# Substitutions in a helical minibinder against rat profilin-3

The target was rat profilin-3, a member of the profilin family of small actin-binding proteins. The site covered part of its beta sheet and the neighboring helices and loops.

Target sequence: MGDWKGYISAVLRDQRIDDVAIVGHSDNRCVWASRPGGLLAAISPQEVGVLTGPDRHTFLQTGLSVAGRRCCVIRDYLLAEGDGVLDARTKGLDGRAICVGHTPRALLVLMGRRGVHGGILNKTVHDLIGGLREQCS

Starting 75-residue minibinder: MSEEEEEFLRRFEELVERYKRAGDPELARYLRRMLADARHYLRLIEEGKLSEENEELFLRFYRDMYDEWEREARR

This is the structural model for those sequences.
């Protein structure tokens, strides 16, 4: 498999991205790699269960948590063939864009720096999971 | 659907066509997908299936996306 440490470093070269995590969603629902000292390292198996679970509607009303932070879900196509992305924003005045991409092996989770629009993160995650999916066989 | 939402979707579609004409079909396809998603979620809003907080965040998400790519199209 690829070197996740190098992948994390490459992703973080984009100054619009504040944090990134690679998170298992099947047999091992924990963070495989993340920015050292980053907030996304705290993503829990329970949070992964909600993100990838069969109930795709409740969190549109009540929100969900990512790394212990409450989030509003903006759009959910995480498990939709042909897309693979969920967009959210942390609640509160200091809200951050969070974007989750699905691949067969793992979730890619990005958090934007202050002021970064979710739409920019969405395009970035789409491009990144497209690359990861092509590497995965 | 409000007149404001209809006008926004029209402008978004014009942006898609602008990128298609500019020879960036990959970005145009991506933006067309996002336009379709926006239409779907506007139906969810009309049906009362989103909270008021999510509704506001949803509208801002697509407006910010439009503004970013419209700005890029001017470069």
């Amino acid at each position: 498999m690829g070197d996740w440490k190098g992948y994390i470093s490459a992703v973080l070269r984009d100054q619009r991205i504040d944090d990134v995590a690679i998170v298992g969603h099947s047999d091992n629902r924990c963070v495989w790699a993340s920015r050292p000292g980053g907030l996304l390292a705290a993503i829990s198996p329970q949070e992964v269960g909600v993100l990838t679970g069969p109930d795709r509607h409740t969190f549109l009303q009540t929100g969900l948590s990512v790394a212990g932070r409450r989030c509003c879900v903006i759009r959910d196509y995480l498990l939709a063939e042909g897309d693979g992305v969920l967009d959210a924003r942390t609640k509160g005045l200091d809200g951050r864009a969070i974007c989750v991409g699905h691949t067969p092996r793992a979730l890619l989770v990005l958090m934007g720096r202050r002021g970064v629009h979710g739409g920019i993160l969405n395009k970035t995650v789409h491009d990144l999971i497209g690359g990861l999916r092509e590497q995965c066989s | 659907m409000s007149e404001e939402e209809e006008e926004f979707l029209r402008r978004f579609e014009e942006l898609v066509e602008r990128y298609k004409r500019a020879g960036d079909p990959e970005l145009a396809r991506y933006l067309r997908r996002m336009l379709a998603d926006a239409r779907h979620y506007l139906r969810l809003i009309e049906e009362g299936k989103l909270s008021e907080e999510n509704e506001e965040l949803f509208l801002r998400f697509y407006r910010d996306m439009y503004d970013e790519w419209e700005r890029e199209a001017r470069r």

In the starting model, binder helix 3 placed F61 against target I74, R75, D87, G118, G119 and N122. On binder helix 2, D37 formed a salt bridge with target R75, and Y30 met target N122, K123 and H126. All structures and effects on binding here were computed predictions, not measurements. Each mutant was compared with its parent sequence, the best design up to that point.

## L27I+A36K+A73L

L27I+A36K+A73L likely left predicted complex formation about the same. Binder residue 27, on helix 2, only grazed target K123 as either leucine or isoleucine, and binder positions 36 and 73 had no stable target contact before or after. The substitutions were not kept.

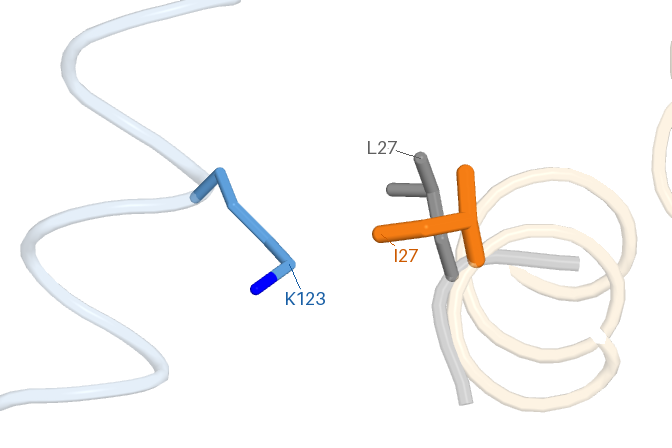
Binder L27I near target K123, with the old side chain in gray, the new one in orange and the target residue in blue. In every panel, a dashed line is a polar contact in that particular model; the text follows the consensus of the predictions, so the two can differ.

## Y41E

Y41E tightened the binder's predicted hold on the target. The tyrosine, on helix 2, had rested against target R75 and Y77 and hydrogen-bonded to the backbone of target D76. Glutamate instead hydrogen-bonded to target Y77, which lost its bond to binder D37, while binder Y62 gained packing and a hydrogen bond with target R75. A smaller, acidic side chain may have suited the area around that arginine, though this mutant could not separate size from charge. It became the parent sequence.

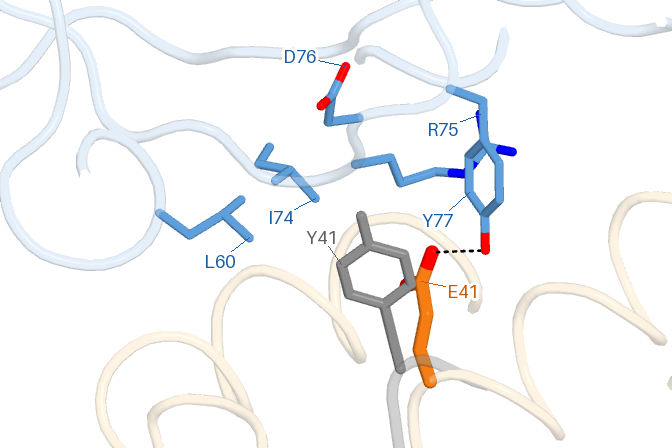
Binder Y41E with target L60, I74, R75, D76 and Y77.

## D64Q

Introduced into helix 3, D64Q compromised the predicted affinity. Glutamine kept the aspartate's contact with target H117 and even added a hydrogen bond to it. However, binder Y62 lost its packing against target R75, and binder E68 lost its contact with target H117. Those losses, or removal of the negative charge, may have outweighed the new bond. The parent sequence stayed.

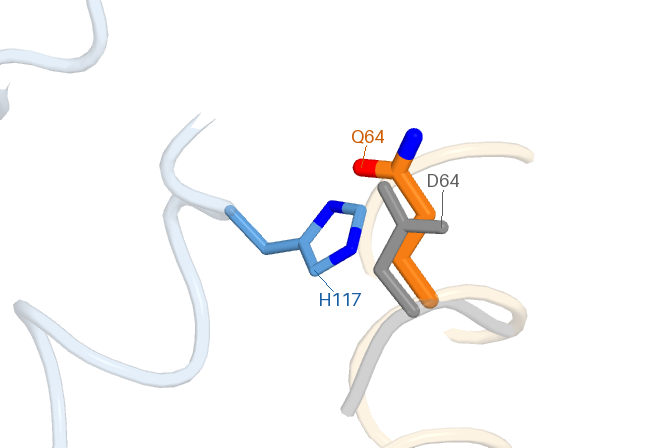
Binder D64Q beside target H117.

## E46D+R60D

E46D+R60D probably disfavored complex formation, although the prediction was uncertain. Neither binder position, on helices 2 and 3 respectively, touched the target consistently before or after. Aspartate is a poorer helix former than glutamate or arginine, so any cost may have come through the binder's own structure. The pair was dropped.

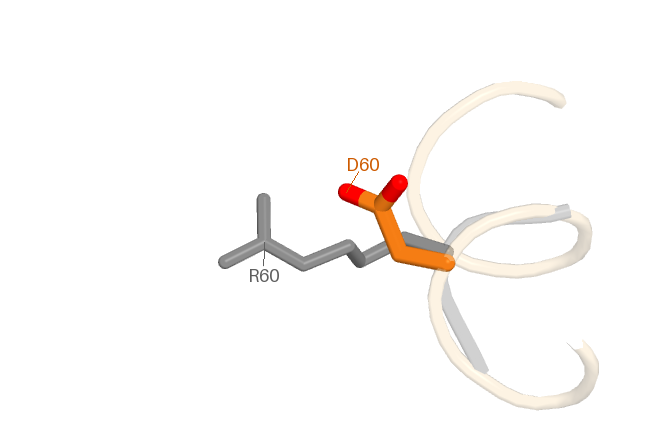
Binder R60D, with no target residue close enough to be drawn.

## R63F+E68D

R63F+E68D left the modelled hold tighter than that of the parent sequence. Both positions lay on binder helix 3, where residue 63 made no lasting target contact in either form. Binder E68 had reached target H117 and I120, whereas the shorter aspartate kept only H117. The contacts did not explain the gain, and neither substitution could be credited alone. Both were carried forward alongside Y41E.

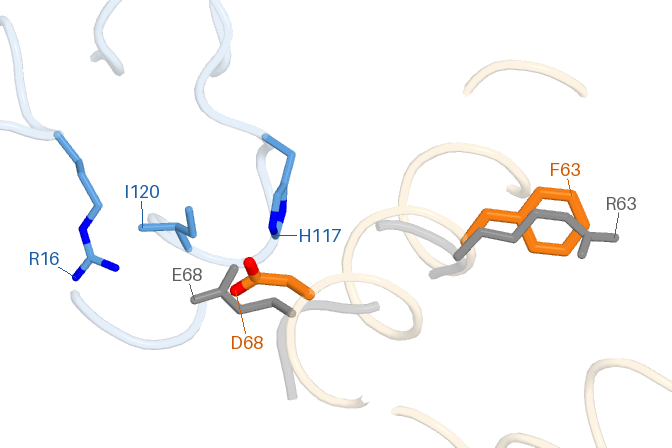
Binder E68D and R63F with target R16, H117 and I120.

## F58V+Y62H+D68E

With F58V+Y62H+D68E, the computed affinity was roughly conserved. On binder helix 3, valine settled against target I74, which phenylalanine had only brushed, and the restored glutamate again reached target I120. Histidine, however, gave up the tyrosine's hydrogen bond and packing with target R75. Gains and losses may have cancelled, and the parent sequence was unchanged.

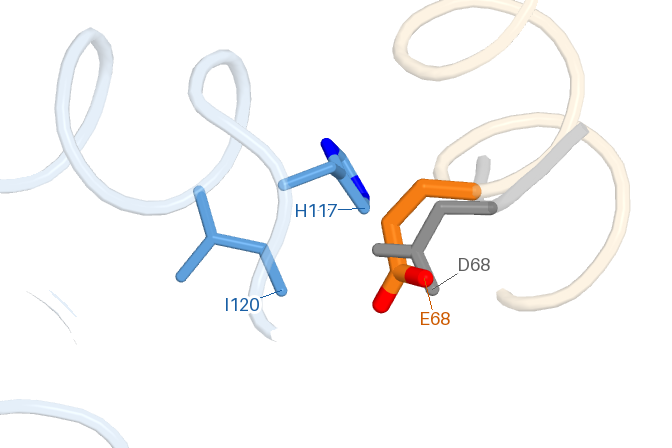
Binder D68E with target H117 and I120.

## E6R+W69M

E6R+W69M was predicted to disfavor complex formation. Binder position 6, on helix 1, had no regular target partner with either charge. Binder W69, on helix 3, had lightly touched target K123, and methionine lost that contact. Removing the large ring was a plausible cause, but the charge reversal could also have mattered. Neither was kept.

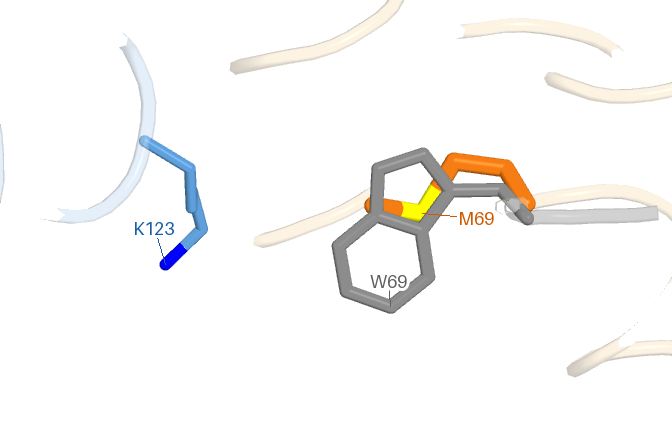
Binder W69M near target K123.

## H40R+N54M+D64E

H40R+N54M+D64E loosened the predicted hold. Binder N54, early in helix 3, had hydrogen-bonded to the backbone of target L60 and V73, whereas methionine simply lay against L60. Binder R40 gained a hydrogen bond to target Y77, which histidine had hardly reached, and binder E64 retained contact with target H117. Methionine cannot replace an amide's bonds to exposed backbone, which offered one explanation, although the three effects were not separated. The mutant was discarded.

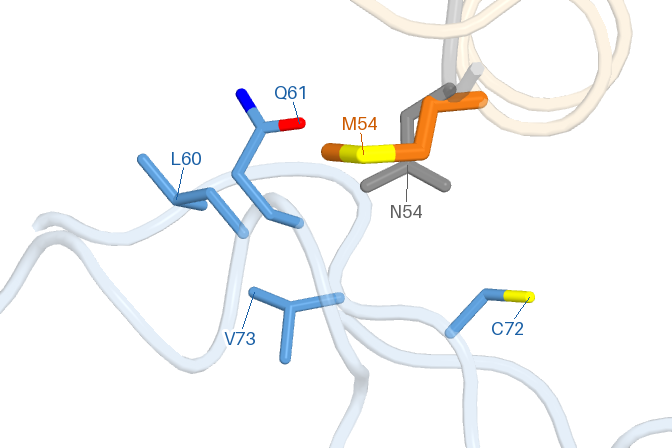
Binder N54M with target L60, Q61, C72 and V73.

## S51L

Placed in the loop before binder helix 3, S51L gave about the same expected affinity. Serine had skimmed target L60 and Q61. Leucine made fuller contact with Q61, but binder N54 lost its hydrogen bond to the backbone of target V73. The extra bulk apparently bought nothing overall, and serine stayed.

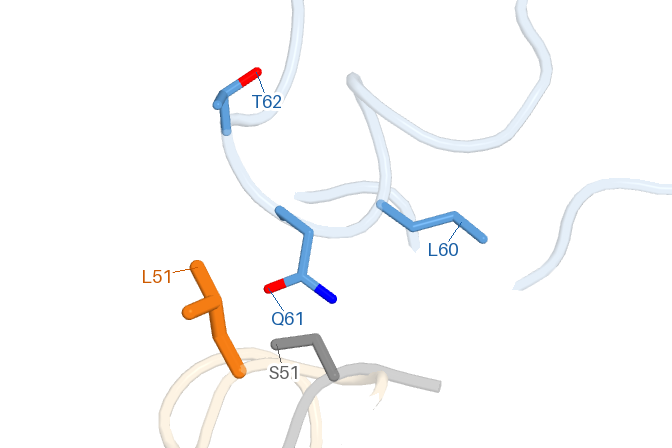
Binder S51L with target L60, Q61 and T62.

## W69Q

W69Q strongly disfavored complex formation in the prediction. Glutamine lost the tryptophan's slight contact with target K123, which seemed too little to explain so large a drop. Since the methionine-containing mutant had also fared worse, the big aromatic side chain may have supported the binder's fold or the edge of the interface. Tryptophan was retained.

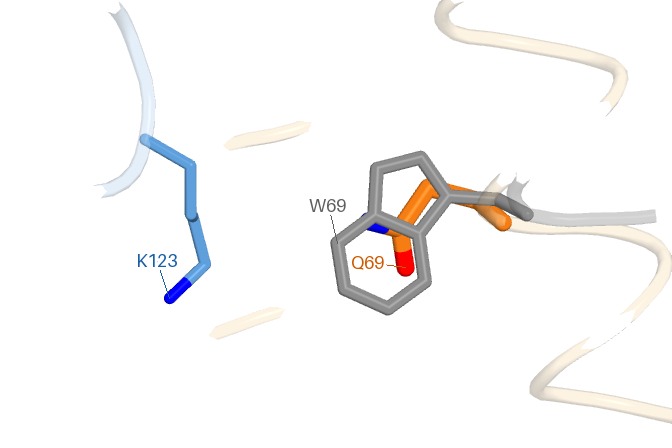
Binder W69Q near target K123.

## M34N

M34N left the computed hold looser. Methionine, on binder helix 2, had lain against target R75, while asparagine only approached target R75 and N122. Binder Y62 also lost its packing on that arginine. Arginine has a hydrocarbon stem as well as a charged tip, and a long nonpolar side chain probably covered it better than a short amide. The parent sequence stayed.

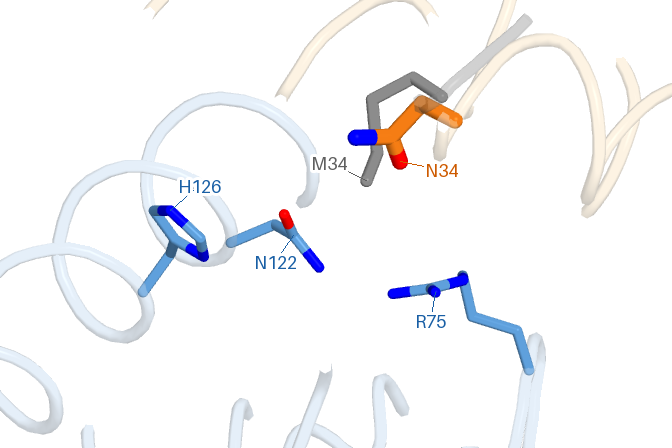
Binder M34N with target R75, N122 and H126.

## E41K

E41K roughly conserved the predicted affinity despite reversing the charge. In this parent sequence, binder E41 made only glancing contact with target I74, R75 and Y77. Lysine hydrogen-bonded to the backbone of target I74, while binder N54 lost its bond to target V73. This tolerance suggested that the earlier Y41E gain owed more to removing tyrosine than to adding negative charge. Glutamate was kept.

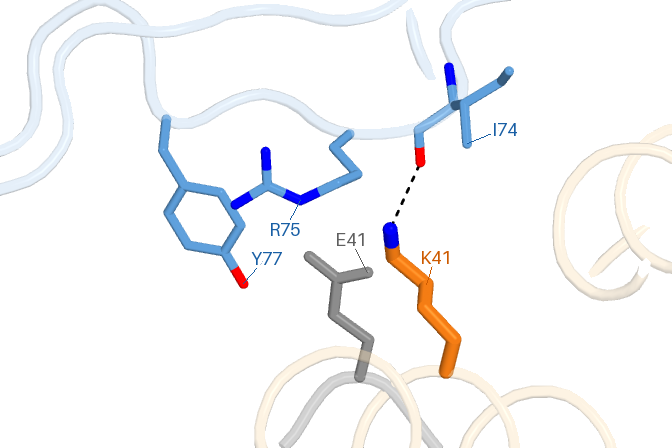
Binder E41K with target I74, R75 and Y77.

## Y30Q+E53T+Y62W

Y30Q+E53T+Y62W was predicted to disfavor complex formation severely. The binder could no longer be placed reliably, so its new contacts could not be read. In the parent sequence, binder Y30 had hydrogen-bonded to target N122 and the K123 backbone while resting against K123 and H126. Binder Y62 had bonded to and covered target R75, and binder E53 had lacked a stable partner. Replacing two well-connected tyrosines was a plausible cause, but no single substitution could be blamed. All were dropped.

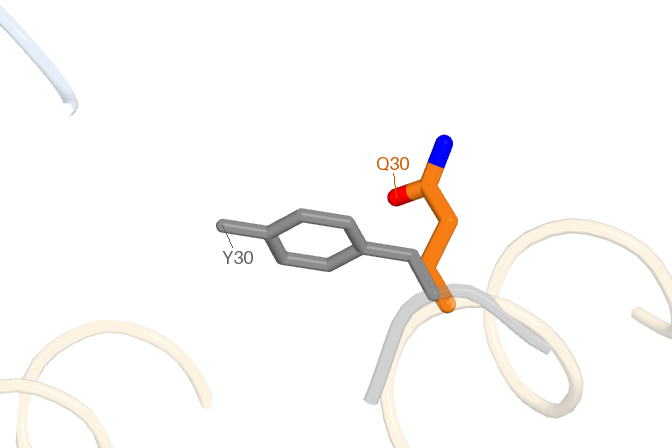
Binder Y30Q, with the old binder laid onto the new pose and no target residue close enough to be drawn.

## E41K+R60D

E41K+R60D weakened the modelled hold. This time binder K41, like the glutamate, only grazed target I74, R75 and Y77, and binder position 60 remained without a consistent contact. Binder Y30 and N54 lost hydrogen bonds to the backbone of target K123 and V73, respectively. Because E41K alone had been neutral in the same parent sequence, the result pointed to R60D, by itself or in combination with the lysine. The pair was not kept.

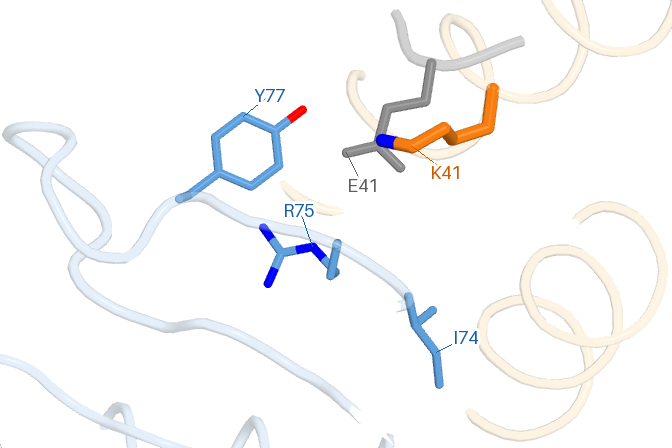
Binder E41K beside target I74, R75 and Y77.

## F58V+R60D+D64G

Introduced together into helix 3, F58V+R60D+D64G improved the predicted affinity. Valine again made fuller contact with target I74 than phenylalanine had. Glycine gave up most of binder D64's contact with target H117, and the backbones of binder D60 and F61 now hydrogen-bonded to that histidine. Binder Y62 and D68 lost their packing on target R75 and H117, respectively.

Removing the side chain at binder position 64 may have let the histidine reach the helix backbone. That would fit R60D having made no such bond while D64 was present, but glycine was never tested alone. All three substitutions entered the parent sequence.

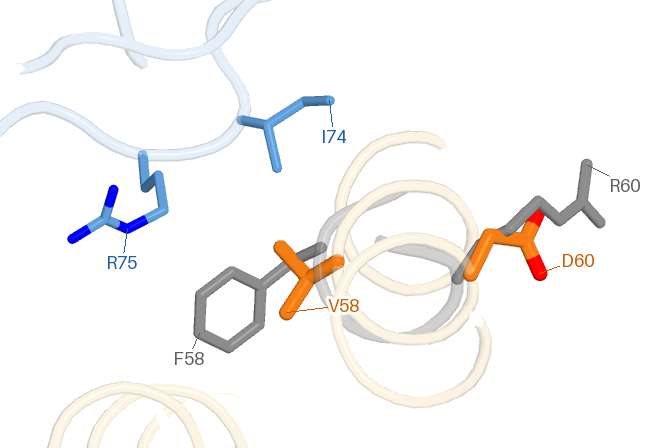
Binder F58V and R60D with target I74 and R75.

## M34N in the updated parent sequence

Here M34N was predicted to disfavor complex formation by a large margin. Binder M34 now touched target R75, N122 and H126 only lightly, and asparagine kept just a faint contact with N122. The backbone of binder F61 lost its bond to target H117, and new contacts, including a salt bridge from binder R33 to target D83, did not compensate. Methionine probably supplied nonpolar bulk that mattered in both parent sequences, even when its direct contacts were slight. It was retained.

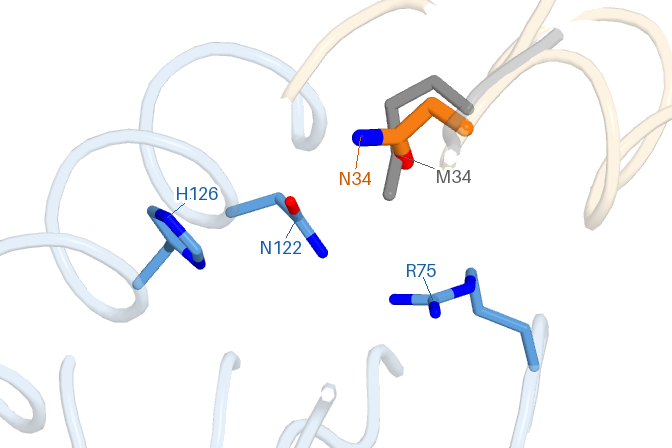
Binder M34N near target R75, N122 and H126.

## The resulting design and what the target favored

The best design carried Y41E+F58V+R60D+R63F+D64G+E68D. Its predicted binding was far better than that of the start, and its interface was modelled with confidence.

Final sequence: MSEEEEEFLRRFEELVERYKRAGDPELARYLRRMLADARHELRLIEEGKLSEENEELVLDFYFGMYDDWEREARR

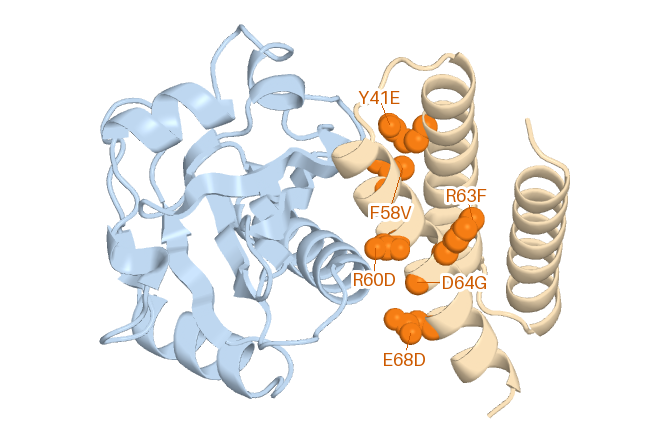
The whole final complex, with the target in pale blue, the binder in pale orange and side chains that differ from the start as orange spheres.

The predictions favored a binder built around two aromatics: F61 in the patch between target I74, R75, G118 and G119, and Y30 against target N122, K123 and H126. Target R75 was met by an acid at binder position 37 and a hydrogen-bonding tyrosine at 62. Binder N54 offered an amide to the backbone of target L60, while the aliphatic binder residues L57 and V58 covered target C72 and I74. These roles rested on modelled contacts and combined mutants, since none of these positions was changed alone.

Single substitutions favored keeping large, mostly nonpolar side chains at binder M34 and W69, and using a flexible charged residue in place of tyrosine at 41. Near target H117, the best model used backbone hydrogen bonds, seen when binder V58, D60 and G64 came together. The predictions argued against asparagine at binder position 34, glutamine at 64 or 69, the combinations that replaced Y30 or N54, and R60D in the combinations that retained F58 and D64.